# CyaY minibinder: design rounds

The target is the iron-sulfur cluster assembly protein CyaY from Pseudomonas panipatensis.

Target sequence (possibly one domain of the protein): MSTMSEARFHDLVDDLQRTVEDTFDDSDLDLDLENSGGVLTVRFANGSQLILSRQPALRQLWVAARSGGFHFDYDESGSLWVNDTTGEPLGALLSRATLEQAGEDVEFAGL

Starting minibinder sequence, 70 residues: SVNLLPAIKVMMIVFPAVKRERPKSAAEVRALYEEAVRRYGGGLLPEQRRFLESLFETFLEGFAERLRAQ

Modelled complex:
């Protein structure tokens, strides 16, 4: 059972989505960003997508990428979102996905 | 403007099904997708359905590339 409040969960997801948006805005990549209803959609030049959505009931961040779907829990001790199966940090997944889908090695600081 | 979460939830059923069933062709992946849409996609609005289809086709392209790299 999660001890995180729903309000804190949304604040944390808002923060990570802002970081992702800022990172892509600072890049030279040709892409479109849309954040609507708490869902961040990234569309790369080749038409592929990277989607960061949230499942509040589970306190999880869900990511859909060309390579598949991934579920992240927030690890309070490390202050990082980590894959609920592998422990991979969110930033590492986002970098892998961006390399695959846009051909650029992009670092997502703090994630 | 339309809420895309219902479409995303269908794909979040498809992804684990593909991992679990270990399909060996694009056709097998599509069959898993079609079953998920049949079971869970009945209430989707047209815009949600188009988004779901786009998300699936992107995934399928990546799956096909990974098959060729084996």
């Amino acid at each position: 059972m999660s001890t995180m409040s729903e309000a804190r969960f949304h604040d944390l997801v808002d923060d990570l989505q802002r970081t992702v948006e800022d990172t892509f805005d600072d890049s030279d990549l040709d892409l479109d960003l849309e954040n609507s209803g708490g869902v961040l959609t990234v569309r790369f030049a080749n038409g592929s997508q990277l989607i960061l959505s949230r499942q509040p009931a589970l306190r999880q961040l869900w990511v859909a990428a060309r390579s598949g779907g991934f579920h992240f829990d927030y690890d309070e001790s490390g202050s990082l979102w980590v894959n609920d199966t592998t422990g991979e940090p969110l930033g590492a997944l986002l970098s892998r996905a961006t390399l695959e889908q846009a051909g650029e090695d992009v670092e997502f600081a703090g994630l | 403007s339309v809420n895309l979460l219902p479409a995303i939830k269908v794909m979040m059923i498809v992804f684990p099904a593909v991992k679990r069933e270990r399909p060996k062709s694009a056709a097998e992946v599509r069959a898993l997708y079609e079953e998920a849409v049949r079971r869970y996609g009945g209430g989707l609005l047209p815009e949600q359905r188009r988004f779901l289809e786009s998300l699936f086709e992107t995934f399928l392209e990546g799956f096909a590339e990974r098959l060729r790299a084996q």

Structures and outcomes on this page were all computed; no binding was measured, so "better" and "worse" mean predicted to be so.

## 1. Phe15→Trp + Glu65→Ser

In the starting design, the first current lead, binder Phe15 sat on helix 1 and packed against target Ala64, Gly68 and Gly69. Binder Glu65, on helix 3, formed a salt bridge with target Arg66. This round changed both. The pair was expected to hurt, and the starting design stayed the lead. The model could not place the variant reliably, so its new contacts are unknown. Serine has no charge to offer Arg66, which may have contributed, but the two effects can't be separated.

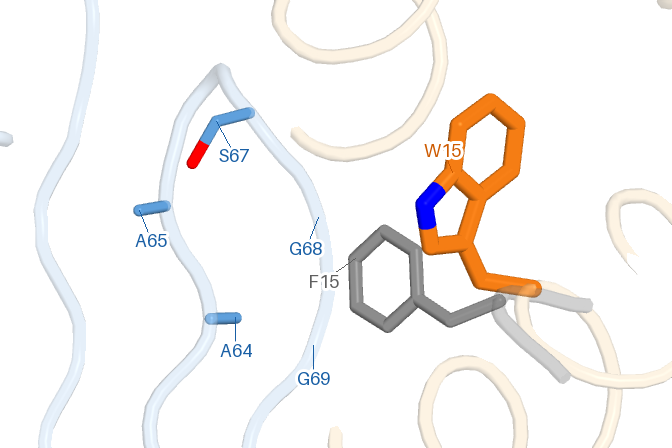
Phe15→Trp laid onto the earlier design's pose, with the old side chain in gray, the new one in orange and target Ala64, Ala65, Ser67, Gly68 and Gly69 in blue. These views use one predicted model apiece and draw its polar contacts as dashes; some don't hold up in repeat predictions, and the text doesn't count them.

## 2. Ile8→Ser + Phe15→Ser + Leu55→Trp + Glu61→Tyr

Binder Ile8 packed on target Val39, Ile51 and Ser53, and Phe15 on Ala64, Gly68 and Gly69. On helix 3, Leu55 covered target Ile51 and Ala64, while Glu61 both packed on Arg66 and paired with its charge. With all four replaced, the design was expected to bind less well than the current lead, which was kept. No trustworthy pose came out. The set removed two greasy side chains and one negative charge, a plausible cost, though no single mutation can be blamed.

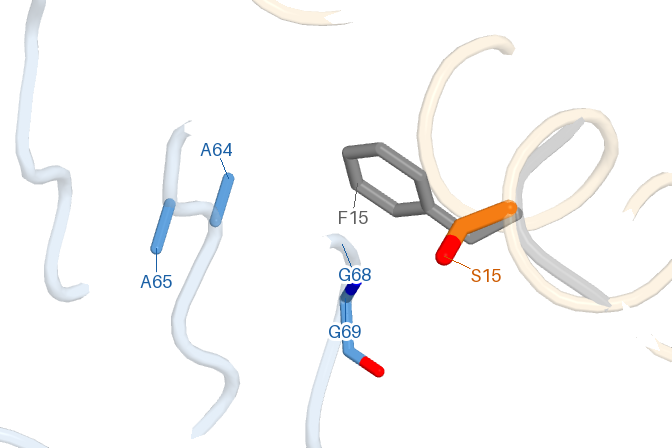
Phe15→Ser laid onto the earlier design's pose, near target Ala64, Ala65, Gly68 and Gly69.

## 3. Phe15→Glu + Arg66→Tyr

Phe15 was again the residue resting on target Ala64, Gly68 and Gly69. Binder Arg66, near the end of helix 3, made only slight contact with target Arg66, Ser67 and Glu100. The two mutations together were expected to hurt, so the lead did not change. The predicted placement was too uncertain to read contacts from. A charged glutamate is probably a poor stand-in for a ring packed on alanine and glycine, but the change at position 66 may also have mattered.

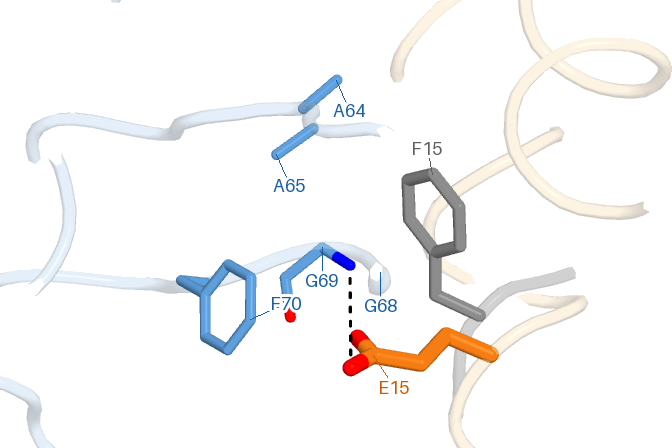
Phe15→Glu, with target Ala64, Ala65, Gly68, Gly69 and Phe70.

## 4. Leu55→His

This single mutation replaced binder Leu55, whose side chain packed on target Ile51 and Ala64 from helix 3. Against the current lead, histidine was expected to hurt, and leucine was retained. The variant's position on the target was not predicted with confidence. The likely reason is polarity: histidine is less suited than leucine to a contact with isoleucine and alanine.

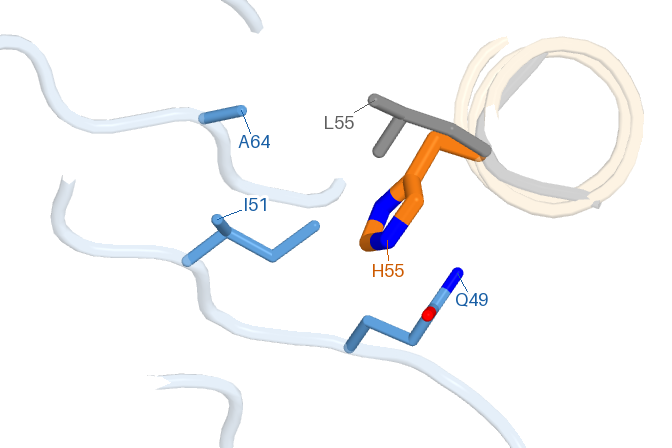
Leu55→His laid onto the earlier design's pose, with target Gln49, Ile51 and Ala64.

## 5. Lys9→Tyr + Leu55→His + Thr58→Glu + Glu61→Tyr

Binder Lys9 made a light contact with target Gln55 and Trp62. Leu55 packed on Ile51 and Ala64, Thr58 on Ser48 and Arg66, and Glu61 held Arg66 by packing and charge. Changing the four at once was expected to hurt, and none was carried forward. The model again gave no dependable interface. Leu55→His had already looked unfavorable alone, so it may account for part of the loss; the shares of the other three remain unknown.

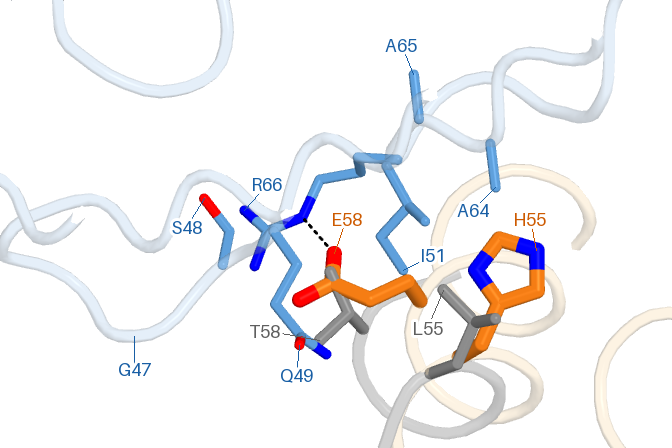
Thr58→Glu and Leu55→His, with target Gly47, Ser48, Gln49, Ile51, Ala64, Ala65 and Arg66.

## 6. Leu5→Phe + Lys9→Arg

Both residues lay on helix 1 at the edge of the contact area: Leu5 brushed target Arg54, and Lys9 brushed Gln55 and Trp62. The current lead survived this round too, because the pair was expected to hurt. The variant's pose was unreliable. Since the old contacts were slight and lysine and arginine carry the same charge, the contacts don't explain the result.

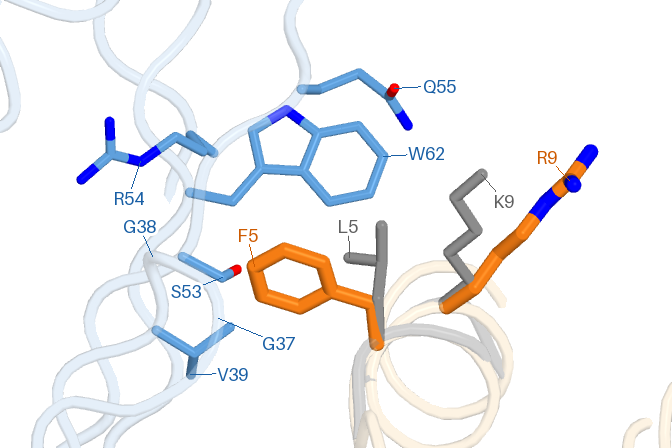
Leu5→Phe and Lys9→Arg laid onto the earlier design's pose, with target Gly37, Gly38, Val39, Ser53, Arg54, Gln55 and Trp62.

## 7. Arg66→His

Here binder Arg66, which touched target Arg66, Ser67 and Glu100 only lightly, was mutated alone. Histidine was expected to hurt, leaving the lead as it was. There was no reliable view of the new side chain on the target. Arginine is the more dependably positive of the two, so a weaker attraction to target Glu100 is one possible reason.

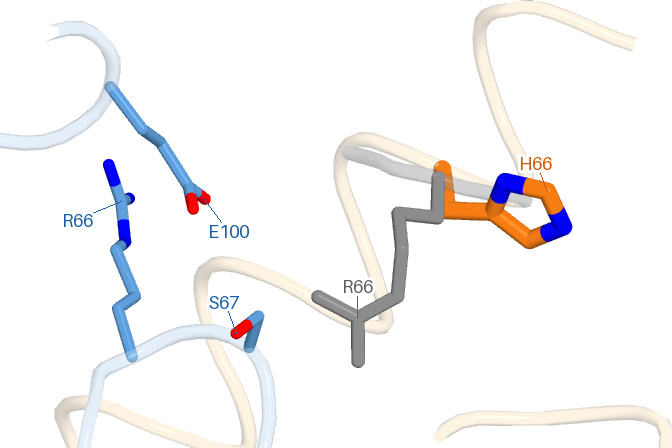
Binder Arg66→His laid onto the earlier design's pose, with target Arg66, Ser67 and Glu100.

## 8. Ser1→His + Phe15→Leu

Binder Ser1, in the loop before helix 1, barely reached target Glu34 and Ser36. Phe15 kept its packing on Ala64, Gly68 and Gly69. The double mutant was expected to hurt and was not carried forward. Its pose was also uncertain. Leucine is greasy but smaller than phenylalanine and has no ring, so it may have covered this surface less well, though the change at Ser1 clouds the comparison.

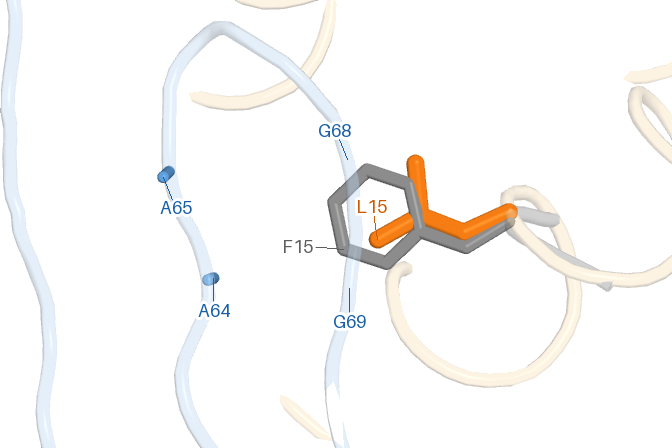
Phe15→Leu laid onto the earlier design's pose, with target Ala64, Ala65, Gly68 and Gly69.

## 9. Leu5→Tyr + Thr58→Asp

Leu5 had only a marginal contact with target Arg54, and Thr58 packed on Ser48 and Arg66. Together, the mutations were expected to help by a large margin, and the double mutant became the current lead. Tyr5 now packed on target Gln55 and hydrogen-bonded to it. Asp58 packed on Ser48 and hydrogen-bonded to the backbone of Gln49. These added polar contacts are a likely reason, but nothing shows how the gain divides between the two positions.

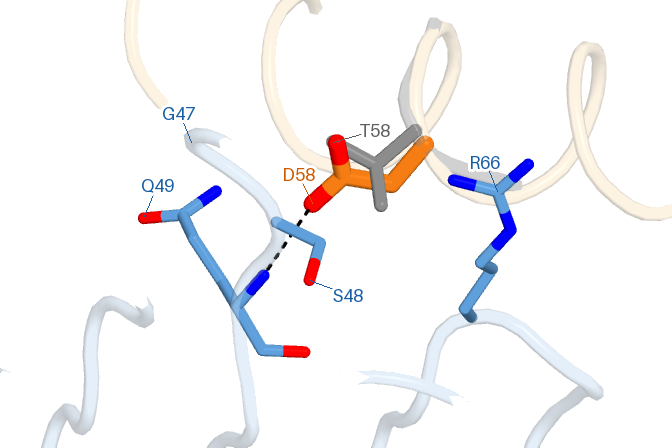
Thr58→Asp, with target Gly47, Ser48, Gln49 and Arg66.

## 10. Glu65→Tyr

Binder Glu65 paired with target Arg66, although it also sat near target Glu100, a like charge. Tyrosine in its place was expected to hurt, so the round 9 design remained the lead. Tyr65 had no lasting contact with the target. Asp58 began packing on Arg66, while Glu61 stopped doing so. Losing the negative charge opposite Arg66 probably outweighed any relief from repulsion by Glu100.

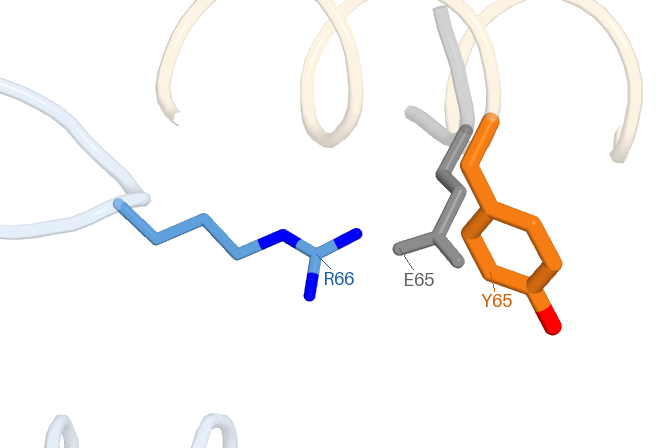
Glu65→Tyr, with target Arg66.

## 11. Glu65→Val + Arg66→Met

This round swapped two neighbors: Glu65, with its salt bridge to target Arg66 and its proximity to Glu100, and binder Arg66, which lightly touched target Arg66 and Ser67. The pair was expected to hurt badly, and both mutations were dropped. Neither new side chain kept a steady hold on the target. Asp58 did form a salt bridge with target Arg66, but that evidently was not enough. Both replacements are uncharged, which likely suits this charged area poorly.

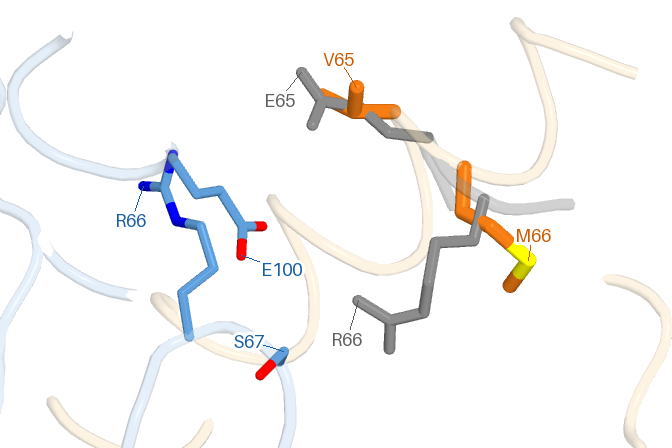
Glu65→Val and binder Arg66→Met, with target Arg66, Ser67 and Glu100.

## 12. Phe15→Glu

Glutamate returned to position 15, this time alone and in the round 9 design, where Phe15 packed on target Ala64, Gly68 and Gly69. The computed verdict was a large loss, and phenylalanine stayed. Glu15 kept only Gly69. Met12 lost its packing on Gly69 and His71, and Tyr5 exchanged its hydrogen bond to Gln55 for one to the backbone of Arg54, also packing on Val39. Ser1 gained a hydrogen bond to target Glu34. The likely cause is a charged side chain replacing a greasy aromatic one.

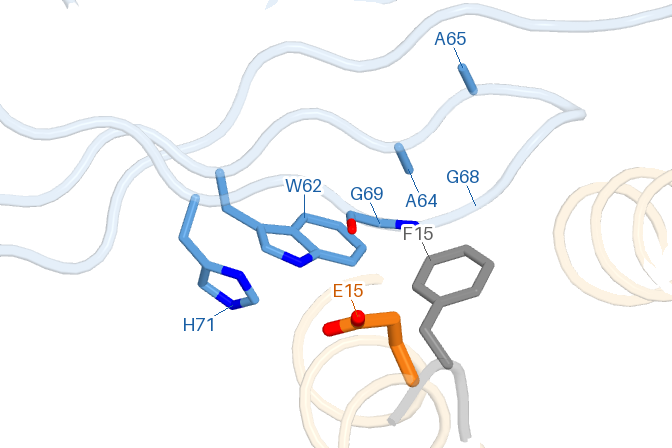
Phe15→Glu, with target Trp62, Ala64, Ala65, Gly68, Gly69 and His71.

## 13. Met12→Phe

Binder Met12, on helix 1, packed on target Trp62, Gly69 and His71. Phenylalanine here was expected to help by a large margin, and it was carried forward as the new lead. Phe12 held all three old contacts and added Val63 and Ala64. Tyr5 moved onto Val39 and Arg54, losing its hydrogen bond to Gln55; Ile8 no longer packed on Ile51, nor Glu61 on Arg66. The wider contact of an aromatic ring probably more than paid for those losses.

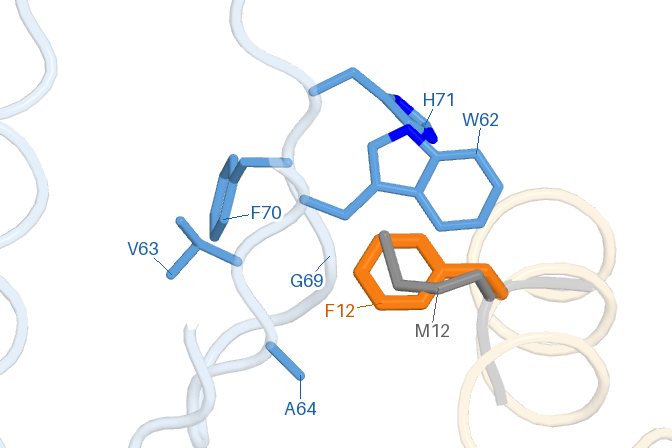
Met12→Phe, with target Trp62, Val63, Ala64, Gly69, Phe70 and His71.

## 14. Phe51→Tyr

Phe51, on helix 3 of the binder, packed on target Ile51. Its mutation to tyrosine was expected to hurt, and the round 13 design remained the lead. Tyr51 gave up the packing on Ile51 for a hydrogen bond to target Thr41. Elsewhere, the backbone of binder Ser54 bonded to Gln49, and Glu61 packed on Arg66 again. Greasy contact with Ile51 seems to have been worth more than the new polar one.

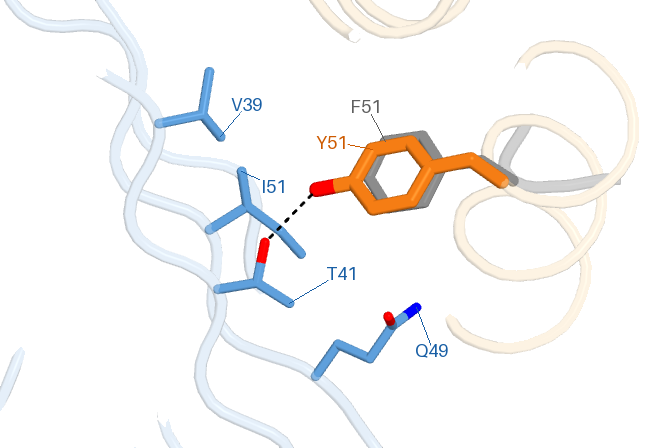
Phe51→Tyr, with target Val39, Thr41, Gln49 and Ile51.

## 15. Lys9→Gly + Glu34→Arg

In the current lead, Lys9 hydrogen-bonded to target Gln55, while binder Glu34, on helix 2, had no steady contact with the target. The two mutations were expected to make almost no difference, and the lead was kept. Neither Gly9 nor Arg34 touched the target steadily. Leu55 shifted its packing from Ile51 to Ala64. The Lys9 bond may therefore have been worth little, unless Glu34→Arg offset its loss.

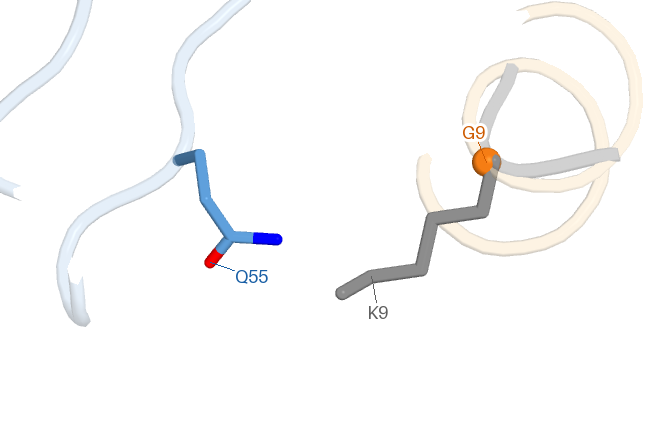
Lys9→Gly, with target Gln55.

## 16. Tyr5→Gln + Pro16→Glu + Pro46→Ala + Glu61→Asp

Tyr5 packed on target Val39 and Arg54 and hydrogen-bonded to the backbone of Gly37. Glu61 only grazed Arg66, and neither proline, at 16 or 46, had steady target contact. The four mutations were expected to help, a plain gain, and together became the new lead. Gln5 still packed on Val39 and hydrogen-bonded to Gln55 and the backbone of Arg54. Asp61 formed a salt bridge with Arg66, Glu16 lightly touched His71, and Ala46 touched nothing. Ile8 regained Ile51, and Lys19 hydrogen-bonded to the backbone of Gly69. The added polar and charged contacts may explain the gain, but it belongs to the group.

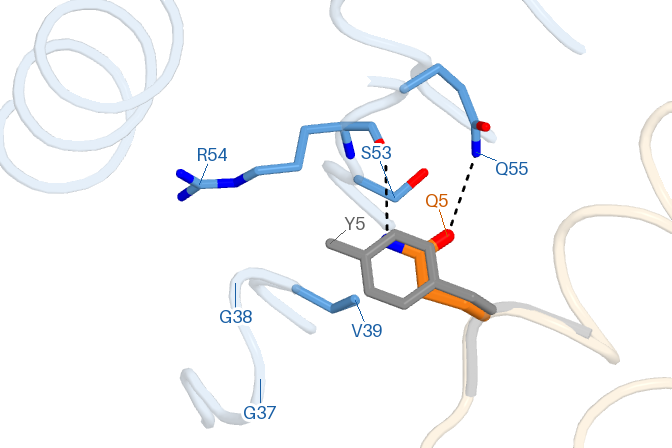
Tyr5→Gln, with target Gly37, Gly38, Val39, Ser53, Arg54 and Gln55.

## 17. Phe15→Met + Gly62→Ser

Phe15 still covered target Ala64, Gly68 and Gly69, and Gly62, on helix 3, lightly touched Arg66. The pair was expected to hurt, so the round 16 design was kept. Met15 held the two glycines but lost Ala64, while Ser62 packed on Arg66. Gln5 lost its bond to Gln55, Lys19 its bond to the Gly69 backbone, and Phe59 its packing on Ser67. Methionine's lack of an aromatic ring may have mattered, but Gly62→Ser was not tested separately.

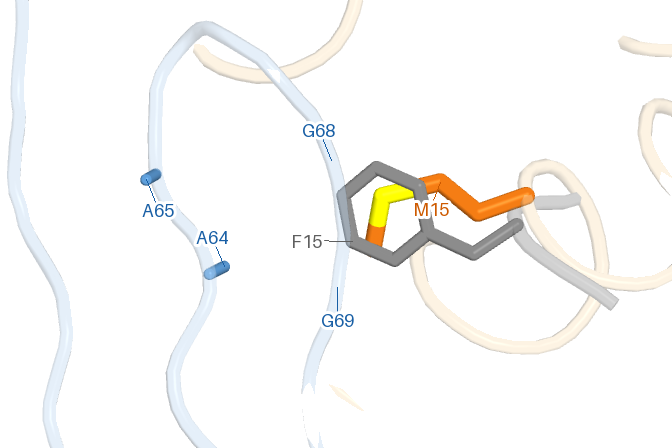
Phe15→Met, with target Ala64, Ala65, Gly68 and Gly69.

## Overall best design

The round 16 design finished as the overall best, predicted to be far better than the starting design.

Final binder sequence: SVNLQPAIKVMFIVFEAVKRERPKSAAEVRALYEEAVRRYGGGLLAEQRRFLESLFEDFLDGFAERLRAQ

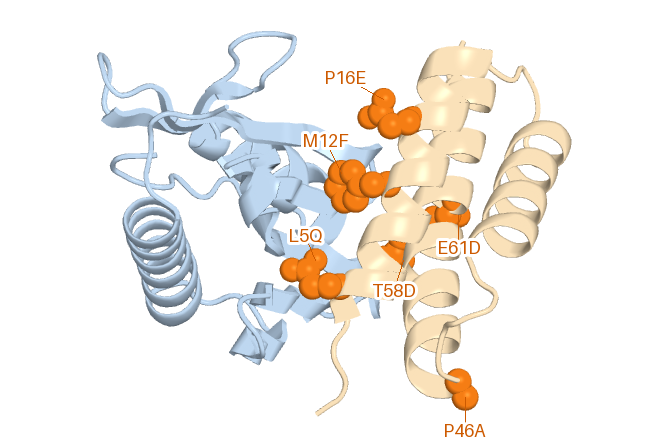
The whole final complex, with the target in pale blue, the binder in pale orange and the side chains that differ from the start as orange spheres.

## What this target wants from a binder

The predictions favored a greasy helix 1 face against target Val39, Ile51 and the stretch from Trp62 to His71. Phenylalanine at binder position 12 had the clearest support, since it was tested alone. Position 15 also favored phenylalanine: Trp, Ser, Leu, Met and Glu all appeared in losing designs, though only Glu was tested alone. Ile8 fits the same pattern, but its one replacement, serine, came with three other mutations.

On helix 3, Phe51 and Leu55 were best left greasy near target Ile51; tyrosine at 51 and histidine at 55 each looked unfavorable alone.

Target Arg66 favored negative charge. Glu65 was supported by the loss with tyrosine alone. Asp61 and Asp58, the latter bonding to the Gln49 backbone, arrived in winning groups, so their own shares are uncertain. Binder Arg66 was also best kept, although its contacts were too slight to say firmly why.

At position 5, tyrosine and then glutamine, both able to hydrogen-bond, came with gains, but never alone. Lys9 seemed less critical. The main things to avoid are charge at position 15, polar groups facing Ile51 and the loss of negative charge opposite Arg66.